# Mutating a minibinder against an MPN domain-containing protein

The target was an MPN domain-containing protein from Spiruromorpha.

Target sequence: MGCGLYSLLNKSNTTVNFHFTGARTRDHTSYPIQYLRMDSPAFTLRGYAKMILHAYKYPHRPVVGFLIGETRNNELICTDAIPVLHESASLSVALEAALMCIDDCTKDGHALAGLYFCNQSLSDNSLDPYAVRVAEKIVSNYPNTFLVQIGNSLLATRSLEPAIQVYALDNKLWKIKRFTILNEETVLPVVSSAVQTKLYLEIMDFENHLDNPVNDHWNTALNEKLERSSCRNACD

Starting binder sequence: MKKLSKKESKRIMRDAIYIVYYLVKKVGNPEITLEFIKKYKKQIAELEGSEEILKFLDELEKMIKEGKSAEELKEFMDKYFN

Structure prediction before any mutation:
């Protein structure tokens, strides 16, 4: 089922591959790749939870979104996730528009940190070629870019283990990278509870926003609910 | 009856001008940009408290008809939201 705004954006770029020229483009040759990639990324509650909730809202559909982060003492901290698509990732115009909006709106030391995706099929653990291509364009501007795959089978097991695999570009190949979740012992139960109470129904992506502009793909209200859940007894 | 808050209105206007900015900068065809604005206005007009957004979208529509550049849209956006 298509929407008018979504179809309009798609028609405007039917023959063109994804192109990204960020407003904050930096010369990545001034950053030693080995130096920046030696630090394992860490994920905050927002950064981890929103990826998982996006995938749970759209089971058996491919999802894609962007990661926001900051670098602190040579450690990349993924501080937020911005959901973008829950249908075909081949819609490069919509994805490019969302990327430009996100890149221009991030400030104060925060920048694009990567891309996350989840494949449509439960058994498909491959790196989606389109997601890889988009991530490579982001790396050109942000050398600390990570590619995150949400594991559909890991979601199904309802576990106290993270449901993601993180990849970094090393010698022109995307290789699995170690990662951490900040306050993991608190974060994983919060996310599990959010899934159990169906909080994932509240997450909005950019595709939802194109269907109806009141849908907040920044998820300001959801962010507050997640923060409140991690505090647990803030209102006692 | 849903009524838009000031915060929601600012977010919607900011998101709208970023999409318009992208269309001007990367696509360039003003008919596509104007069609987007018209569809966005139709959706917004059904909401209570949308008067400010509709006036903002009218201004964007005017700028596109006048042939304003992507840089001019960026300047307008910075002035409006700062």

None of these binders was made or tested; all structures and binding effects are predictions.

## Step 1: Tyr40 to Leu and Gln43 to Tyr

Mutating Tyr40 to Leu and Gln43 to Tyr in binder helix 2 made predicted binding much weaker than for the starting design, which remained the reference (the best design so far). Tyr40 had hydrogen-bonded to target His209, and Gln43 to the backbone of target Asp211. Their replacements still touched the target, but neither bond survived and the binder shifted. Either mutation could have been responsible.

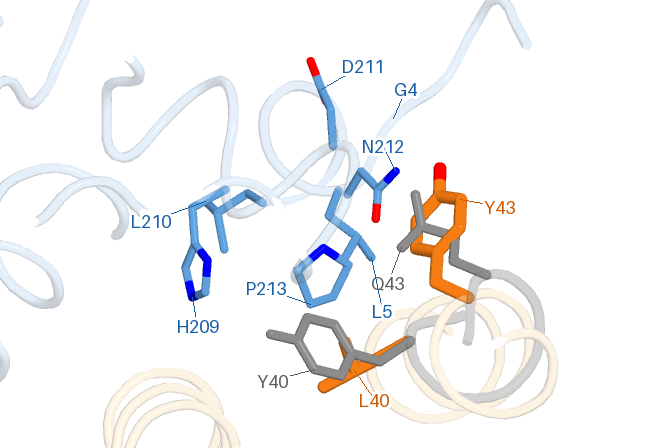
Tyr40 to Leu and Gln43 to Tyr, with old side chains gray, new ones orange, and target residues including Leu5, His209 and Asp211 blue. The close-ups each come from a single predicted structure, whose polar contacts are dashed; some don't hold up in repeat predictions, and the text doesn't count them.

## Step 2: Ile19 to Ala

Predicted binding was far weaker with Ile19 to Ala in helix 1. Isoleucine had rested against target Phe206, whereas alanine only grazed Phe206 and Leu210, and the binder moved. A methyl group was probably too small to cover this hydrophobic patch.

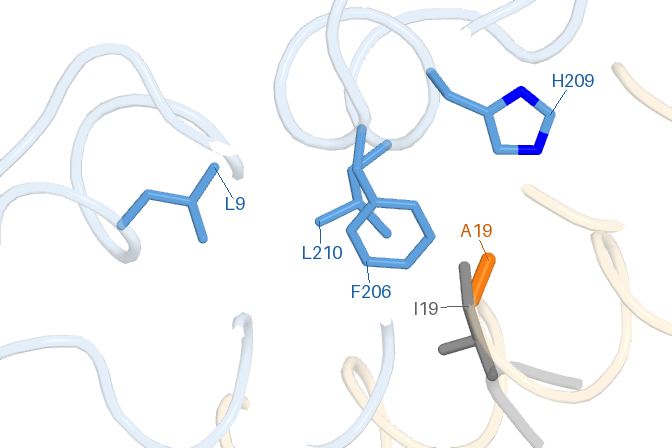
Ile19 to Ala beside target Leu9, Phe206 and Leu210.

## Step 3: Ile32 to Lys and Gln43 to Arg

Together, Ile32 to Lys and Gln43 to Arg in helix 2 weakened predicted binding. Arginine preserved glutamine's contacts with target Pro213 and the Asp211 backbone, while lysine kept target Leu8 but lost Ser12. Placing a charge against leucine may have been costly, though neither mutation was tried alone.

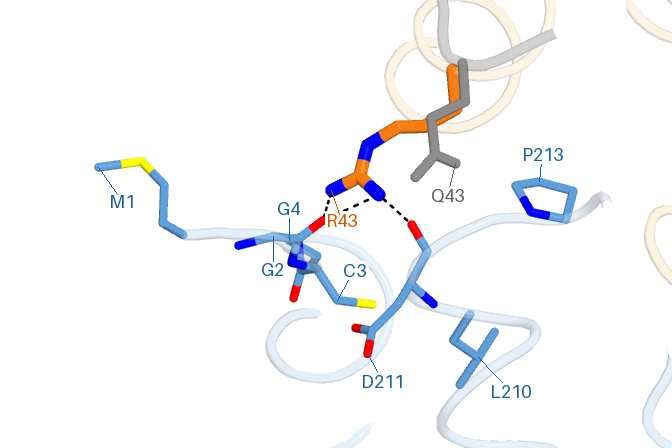
Gln43 to Arg near target Leu210, Asp211 and Pro213.

## Step 4: Asp15 to Ser

Asp15 to Ser in helix 1 gave stronger predicted binding, and this design became the reference. Aspartate had touched target His209 and hydrogen-bonded to Trp218; serine instead lay against target Phe206. The binder repositioned, bringing its Arg14 against target Asp104 and breaking the salt bridge from its Arg11 to target Asp216. A small, neutral side chain may have been easier to bury here than a carboxylate.

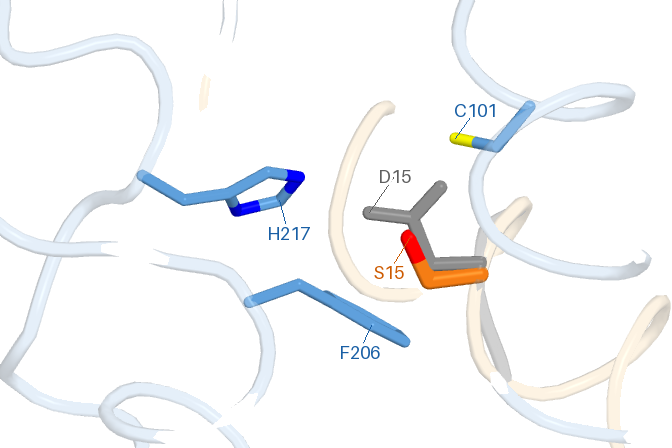
Asp15 to Ser near target Cys101, Phe206 and His217, with the old binder overlaid on the new pose.

## Step 5: Leu47 to Tyr

In a binder loop, Leu47 to Tyr led to weaker predicted binding. Leucine had covered target Pro213 and Val214. Tyrosine kept Val214 but traded Pro213 for a hydrogen bond to target Asn212, which perhaps did not repay the lost nonpolar packing.

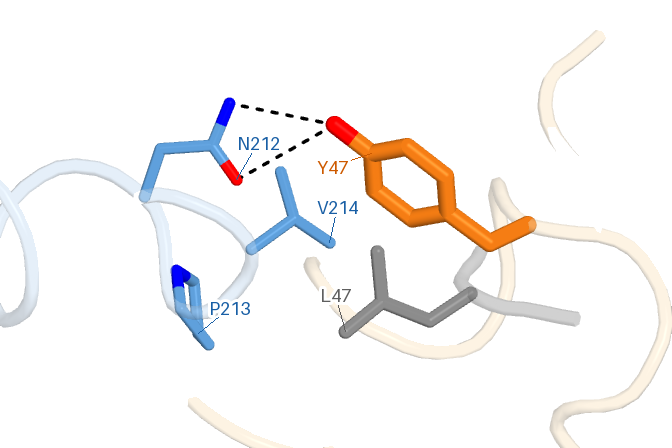
Leu47 to Tyr alongside target Asn212, Pro213 and Val214.

## Step 6: Lys26 to Phe and Tyr40 to Trp

With Lys26 to Phe in helix 1 and Tyr40 to Trp in helix 2, predicted binding grew stronger, and both joined Ser15 in the reference. Lysine had formed a salt bridge with target Glu96 and a hydrogen bond to the Asn17 backbone. Phenylalanine gave these up and spread across target His19, Ser92, Val93 and Glu96.

Tyr40 had touched target Leu5 and hydrogen-bonded to His209. Tryptophan lay against target His209 and Pro213 and bonded to the Leu210 backbone. Broader aromatic packing could explain the gain, but this step did not separate the two mutations.

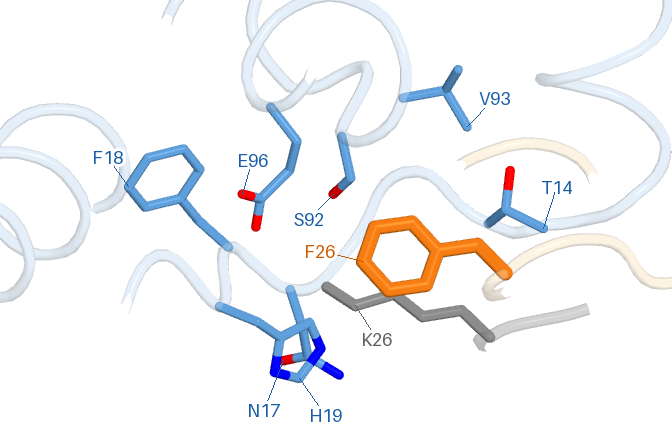
Lys26 to Phe among target His19, Ser92, Val93 and Glu96.

## Step 7: Arg14 to Met

Arg14 to Met in helix 1 left predicted binding about the same, so arginine stayed. Methionine lost the salt bridge to target Asp104 but still touched that residue and also reached Cys105. Either the new packing compensated, or the bridge was worth little, as is common where water competes for charges.

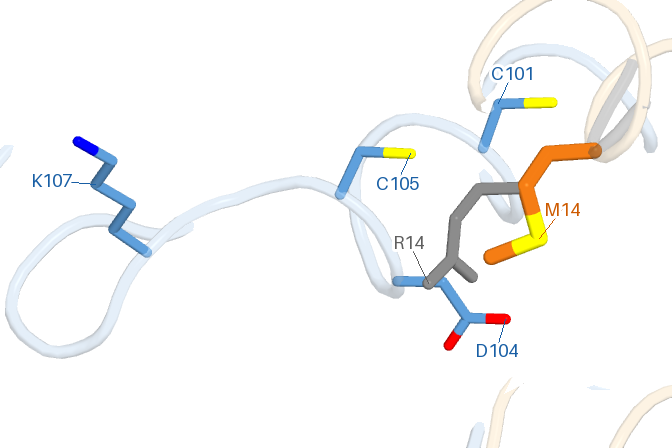
Arg14 to Met near target Asp104 and Cys105.

## Step 8: Ser15 to Tyr and Tyr18 to Met

Pairing Ser15 to Tyr with Tyr18 to Met in helix 1 greatly weakened predicted binding. Tyr15 reached more of the target and hydrogen-bonded to its His217 and Trp218, but lost the bond serine made to target His209 in the reference. Met18 lost tyrosine's hydrogen bond to target Asp104 and its contact with Ala97. Binder Ile19 also left target Phe206 and Leu210. The bulky ring may have disturbed neighboring packing, although the losses at position 18 could also account for the result.

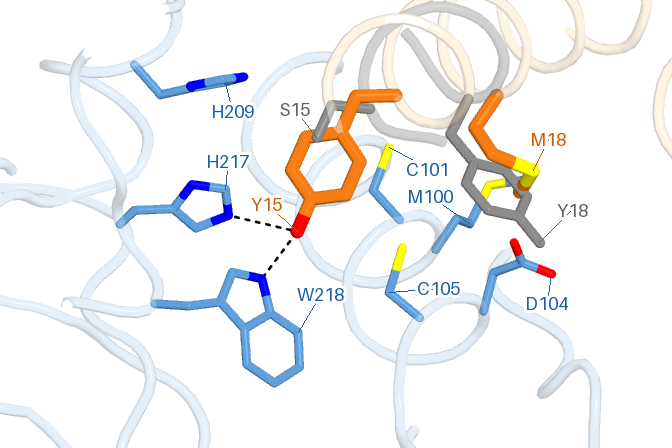
Ser15 to Tyr and Tyr18 to Met with target Met100, Asp104, His209, His217 and Trp218.

## Step 9: Ser15 to Ile

On its own, Ser15 to Ile made predicted binding much weaker. Isoleucine touched target Cys101, Phe206 and His209 but could not replace serine's hydrogen bond. Farther along the helix, binder Tyr22 lost target Ala97 and Met100. Together with the aspartate and tyrosine results, this suggested that position 15 suited a small, neutral, polar residue.

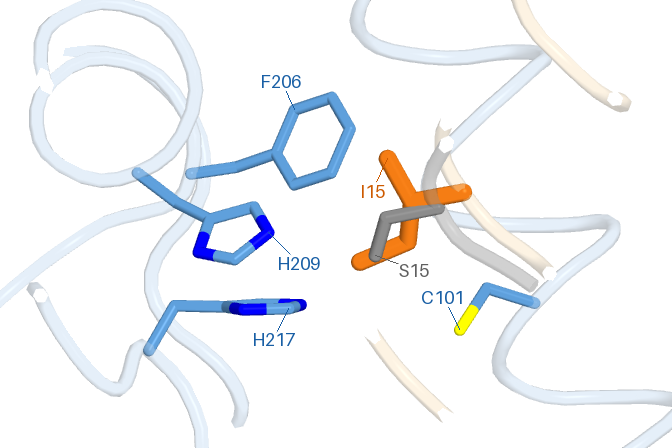
Ser15 to Ile among target Cys101, Phe206 and His209.

## Step 10: Trp40 to Tyr

Reverting Trp40 to Tyr produced far weaker predicted binding. Tyrosine touched target Leu5 and Pro213 and hydrogen-bonded to His209 instead of the Leu210 backbone. The binder shifted, and its Ser15 lost its own bond to target His209. This isolated one mutation from step 6, showing that tryptophan mattered with Phe26 present.

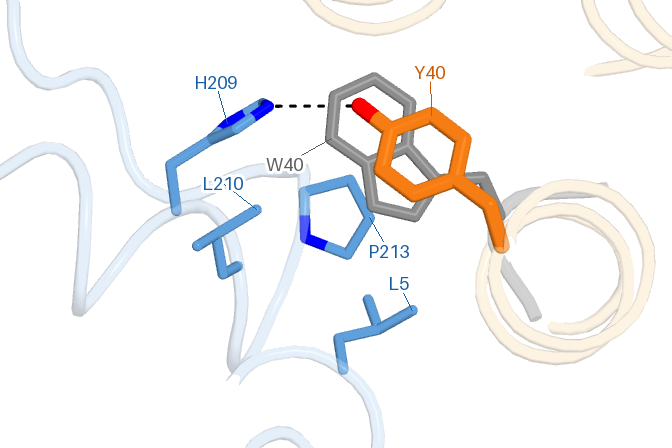
Trp40 to Tyr beside target Leu5, His209, Leu210 and Pro213.

## Step 11: Trp40 to Ser

Predicted binding weakened sharply with Trp40 to Ser. Serine made no lasting contact with the target, probably being too short to reach His209, Leu210 and Pro213 as the indole ring had.

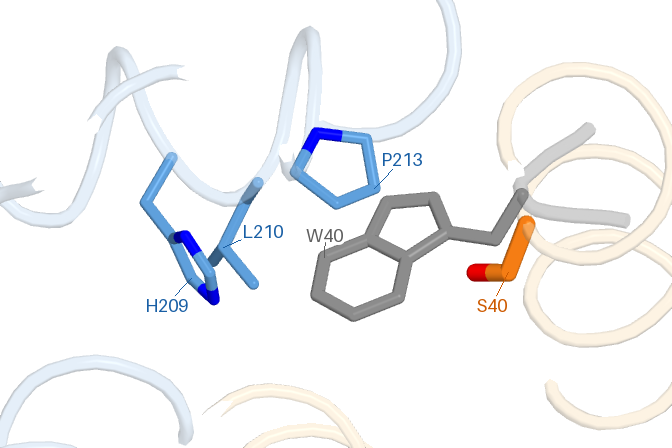
Trp40 to Ser with target His209, Leu210 and Pro213.

## Step 12: Ile19 to Val

Ile19 to Val made little difference to predicted binding and was not kept. Valine held on to target Phe206 and exchanged Leu210 for Leu5. Unlike alanine, it apparently retained enough hydrophobic bulk for this patch.

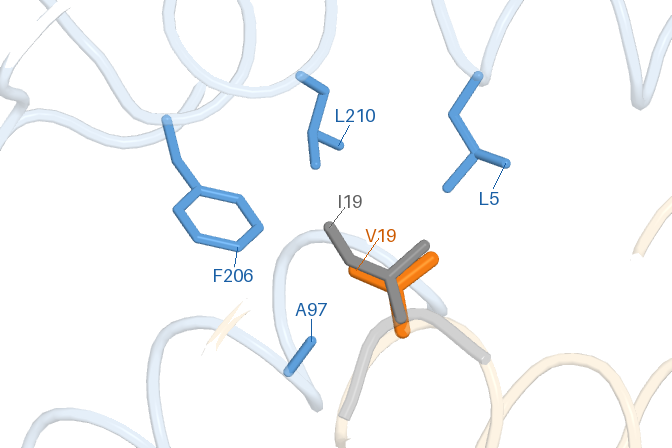
Ile19 to Val near target Leu5, Phe206 and Leu210.

## Step 13: Leu23 to Val

After Leu23 to Val in helix 1, predicted binding was essentially unchanged, and the reference stood. Leucine had nestled against target Leu5, Leu9 and Val93, while valine only brushed the latter two. The contacts did not explain why this loss was tolerated.

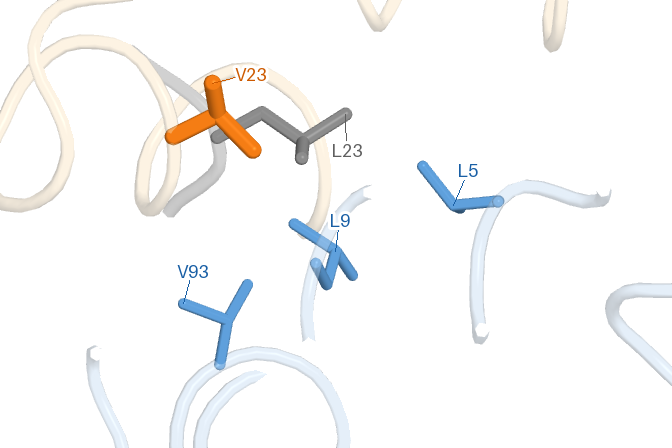
Leu23 to Val facing target Leu5, Leu9 and Val93.

## Step 14: Tyr22 to Leu

Tyr22 to Leu in helix 1 gave similar predicted binding, and tyrosine was retained. Both side chains lay against target Val93, Glu96, Ala97 and Met100, suggesting that covering this surface mattered more than having a ring or hydroxyl.

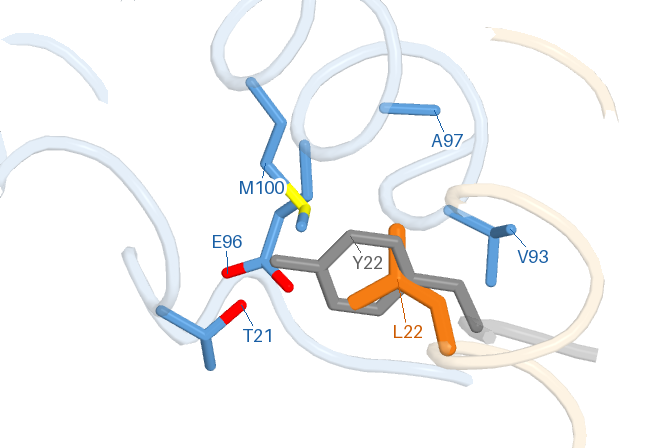
Tyr22 to Leu beside target Val93, Glu96, Ala97 and Met100.

## Step 15: Trp40 to Val

Mutating Trp40 to Val left predicted binding far weaker. Valine reached only target Leu5, abandoning His209, Pro213 and the Leu210 backbone. Hydrophobicity alone seemed no substitute for tryptophan's reach and hydrogen-bond donor.

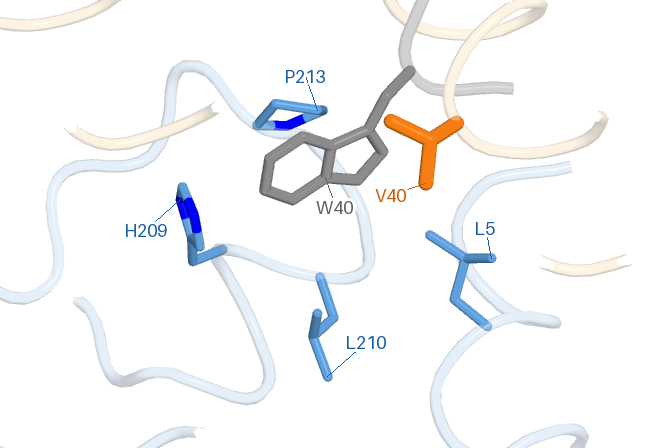
Trp40 to Val near target Leu5, His209, Leu210 and Pro213.

## Step 16: Trp40 to Tyr and Asp78 to Asn

Combining Trp40 to Tyr with Asp78 to Asn resulted in much weaker predicted binding. Tyrosine again bonded to target His209 instead of Leu210, and the binder shifted. Position 78, in binder helix 4, had no persistent target contact as either residue. Given step 10, losing tryptophan was the likely cause.

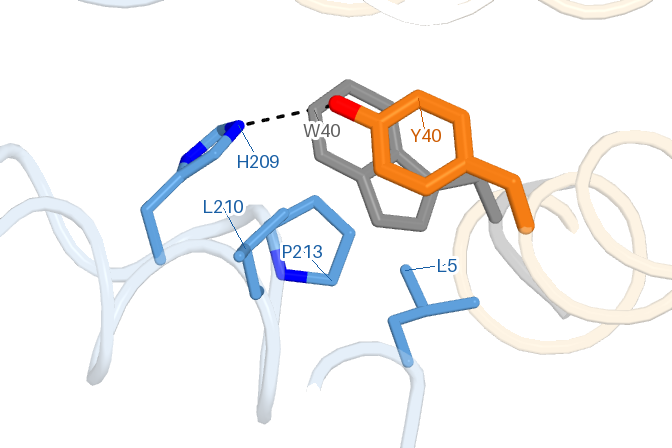
Trp40 to Tyr among target Leu5, His209, Leu210 and Pro213.

## The final design

The best design came from step 6 and carried Asp15 to Ser, Lys26 to Phe and Tyr40 to Trp. Its predicted binding was much stronger than the starting binder's, and its interface was modelled with confidence.

Final sequence: MKKLSKKESKRIMRSAIYIVYYLVKFVGNPEITLEFIKKWKKQIAELEGSEEILKFLDELEKMIKEGKSAEELKEFMDKYFN

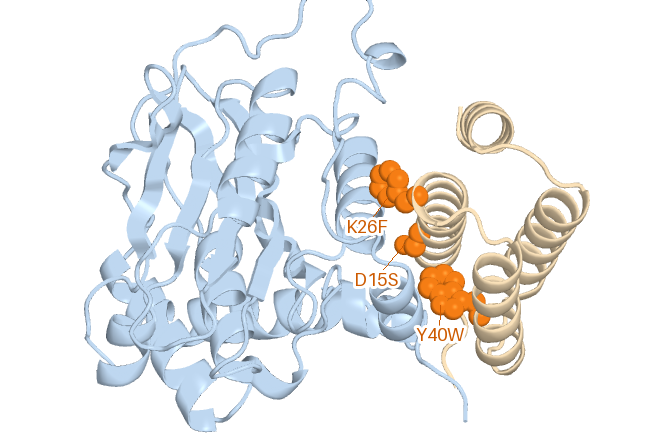
The final complex, with the target pale blue, the binder pale orange and the mutated side chains as orange spheres.

## What this target wants from a binder

The predictions most clearly favored tryptophan at binder position 40, lying against target His209 and Pro213 and bonding to the Leu210 backbone, and a small, neutral serine at 15 beside target His209.

Along helix 1, they favored nonpolar coverage: isoleucine or valine at 19 against target Phe206, tyrosine or leucine at 22, and leucine or valine at 23. Binder position 14 accepted arginine or methionine. Binder Phe26 packed around target Val93, while binder Tyr18 and Gln43 hydrogen-bonded to target Asp104 and the Asp211 backbone, respectively, although none of these positions was mutated alone.

The predictions disfavored tyrosine, valine or serine at binder position 40, charge or bulk at 15 (as tried with aspartate, isoleucine and tyrosine), alanine at 19 and tyrosine at 47. A side chain that gained contacts did not necessarily strengthen predicted binding, especially when its neighbors lost theirs.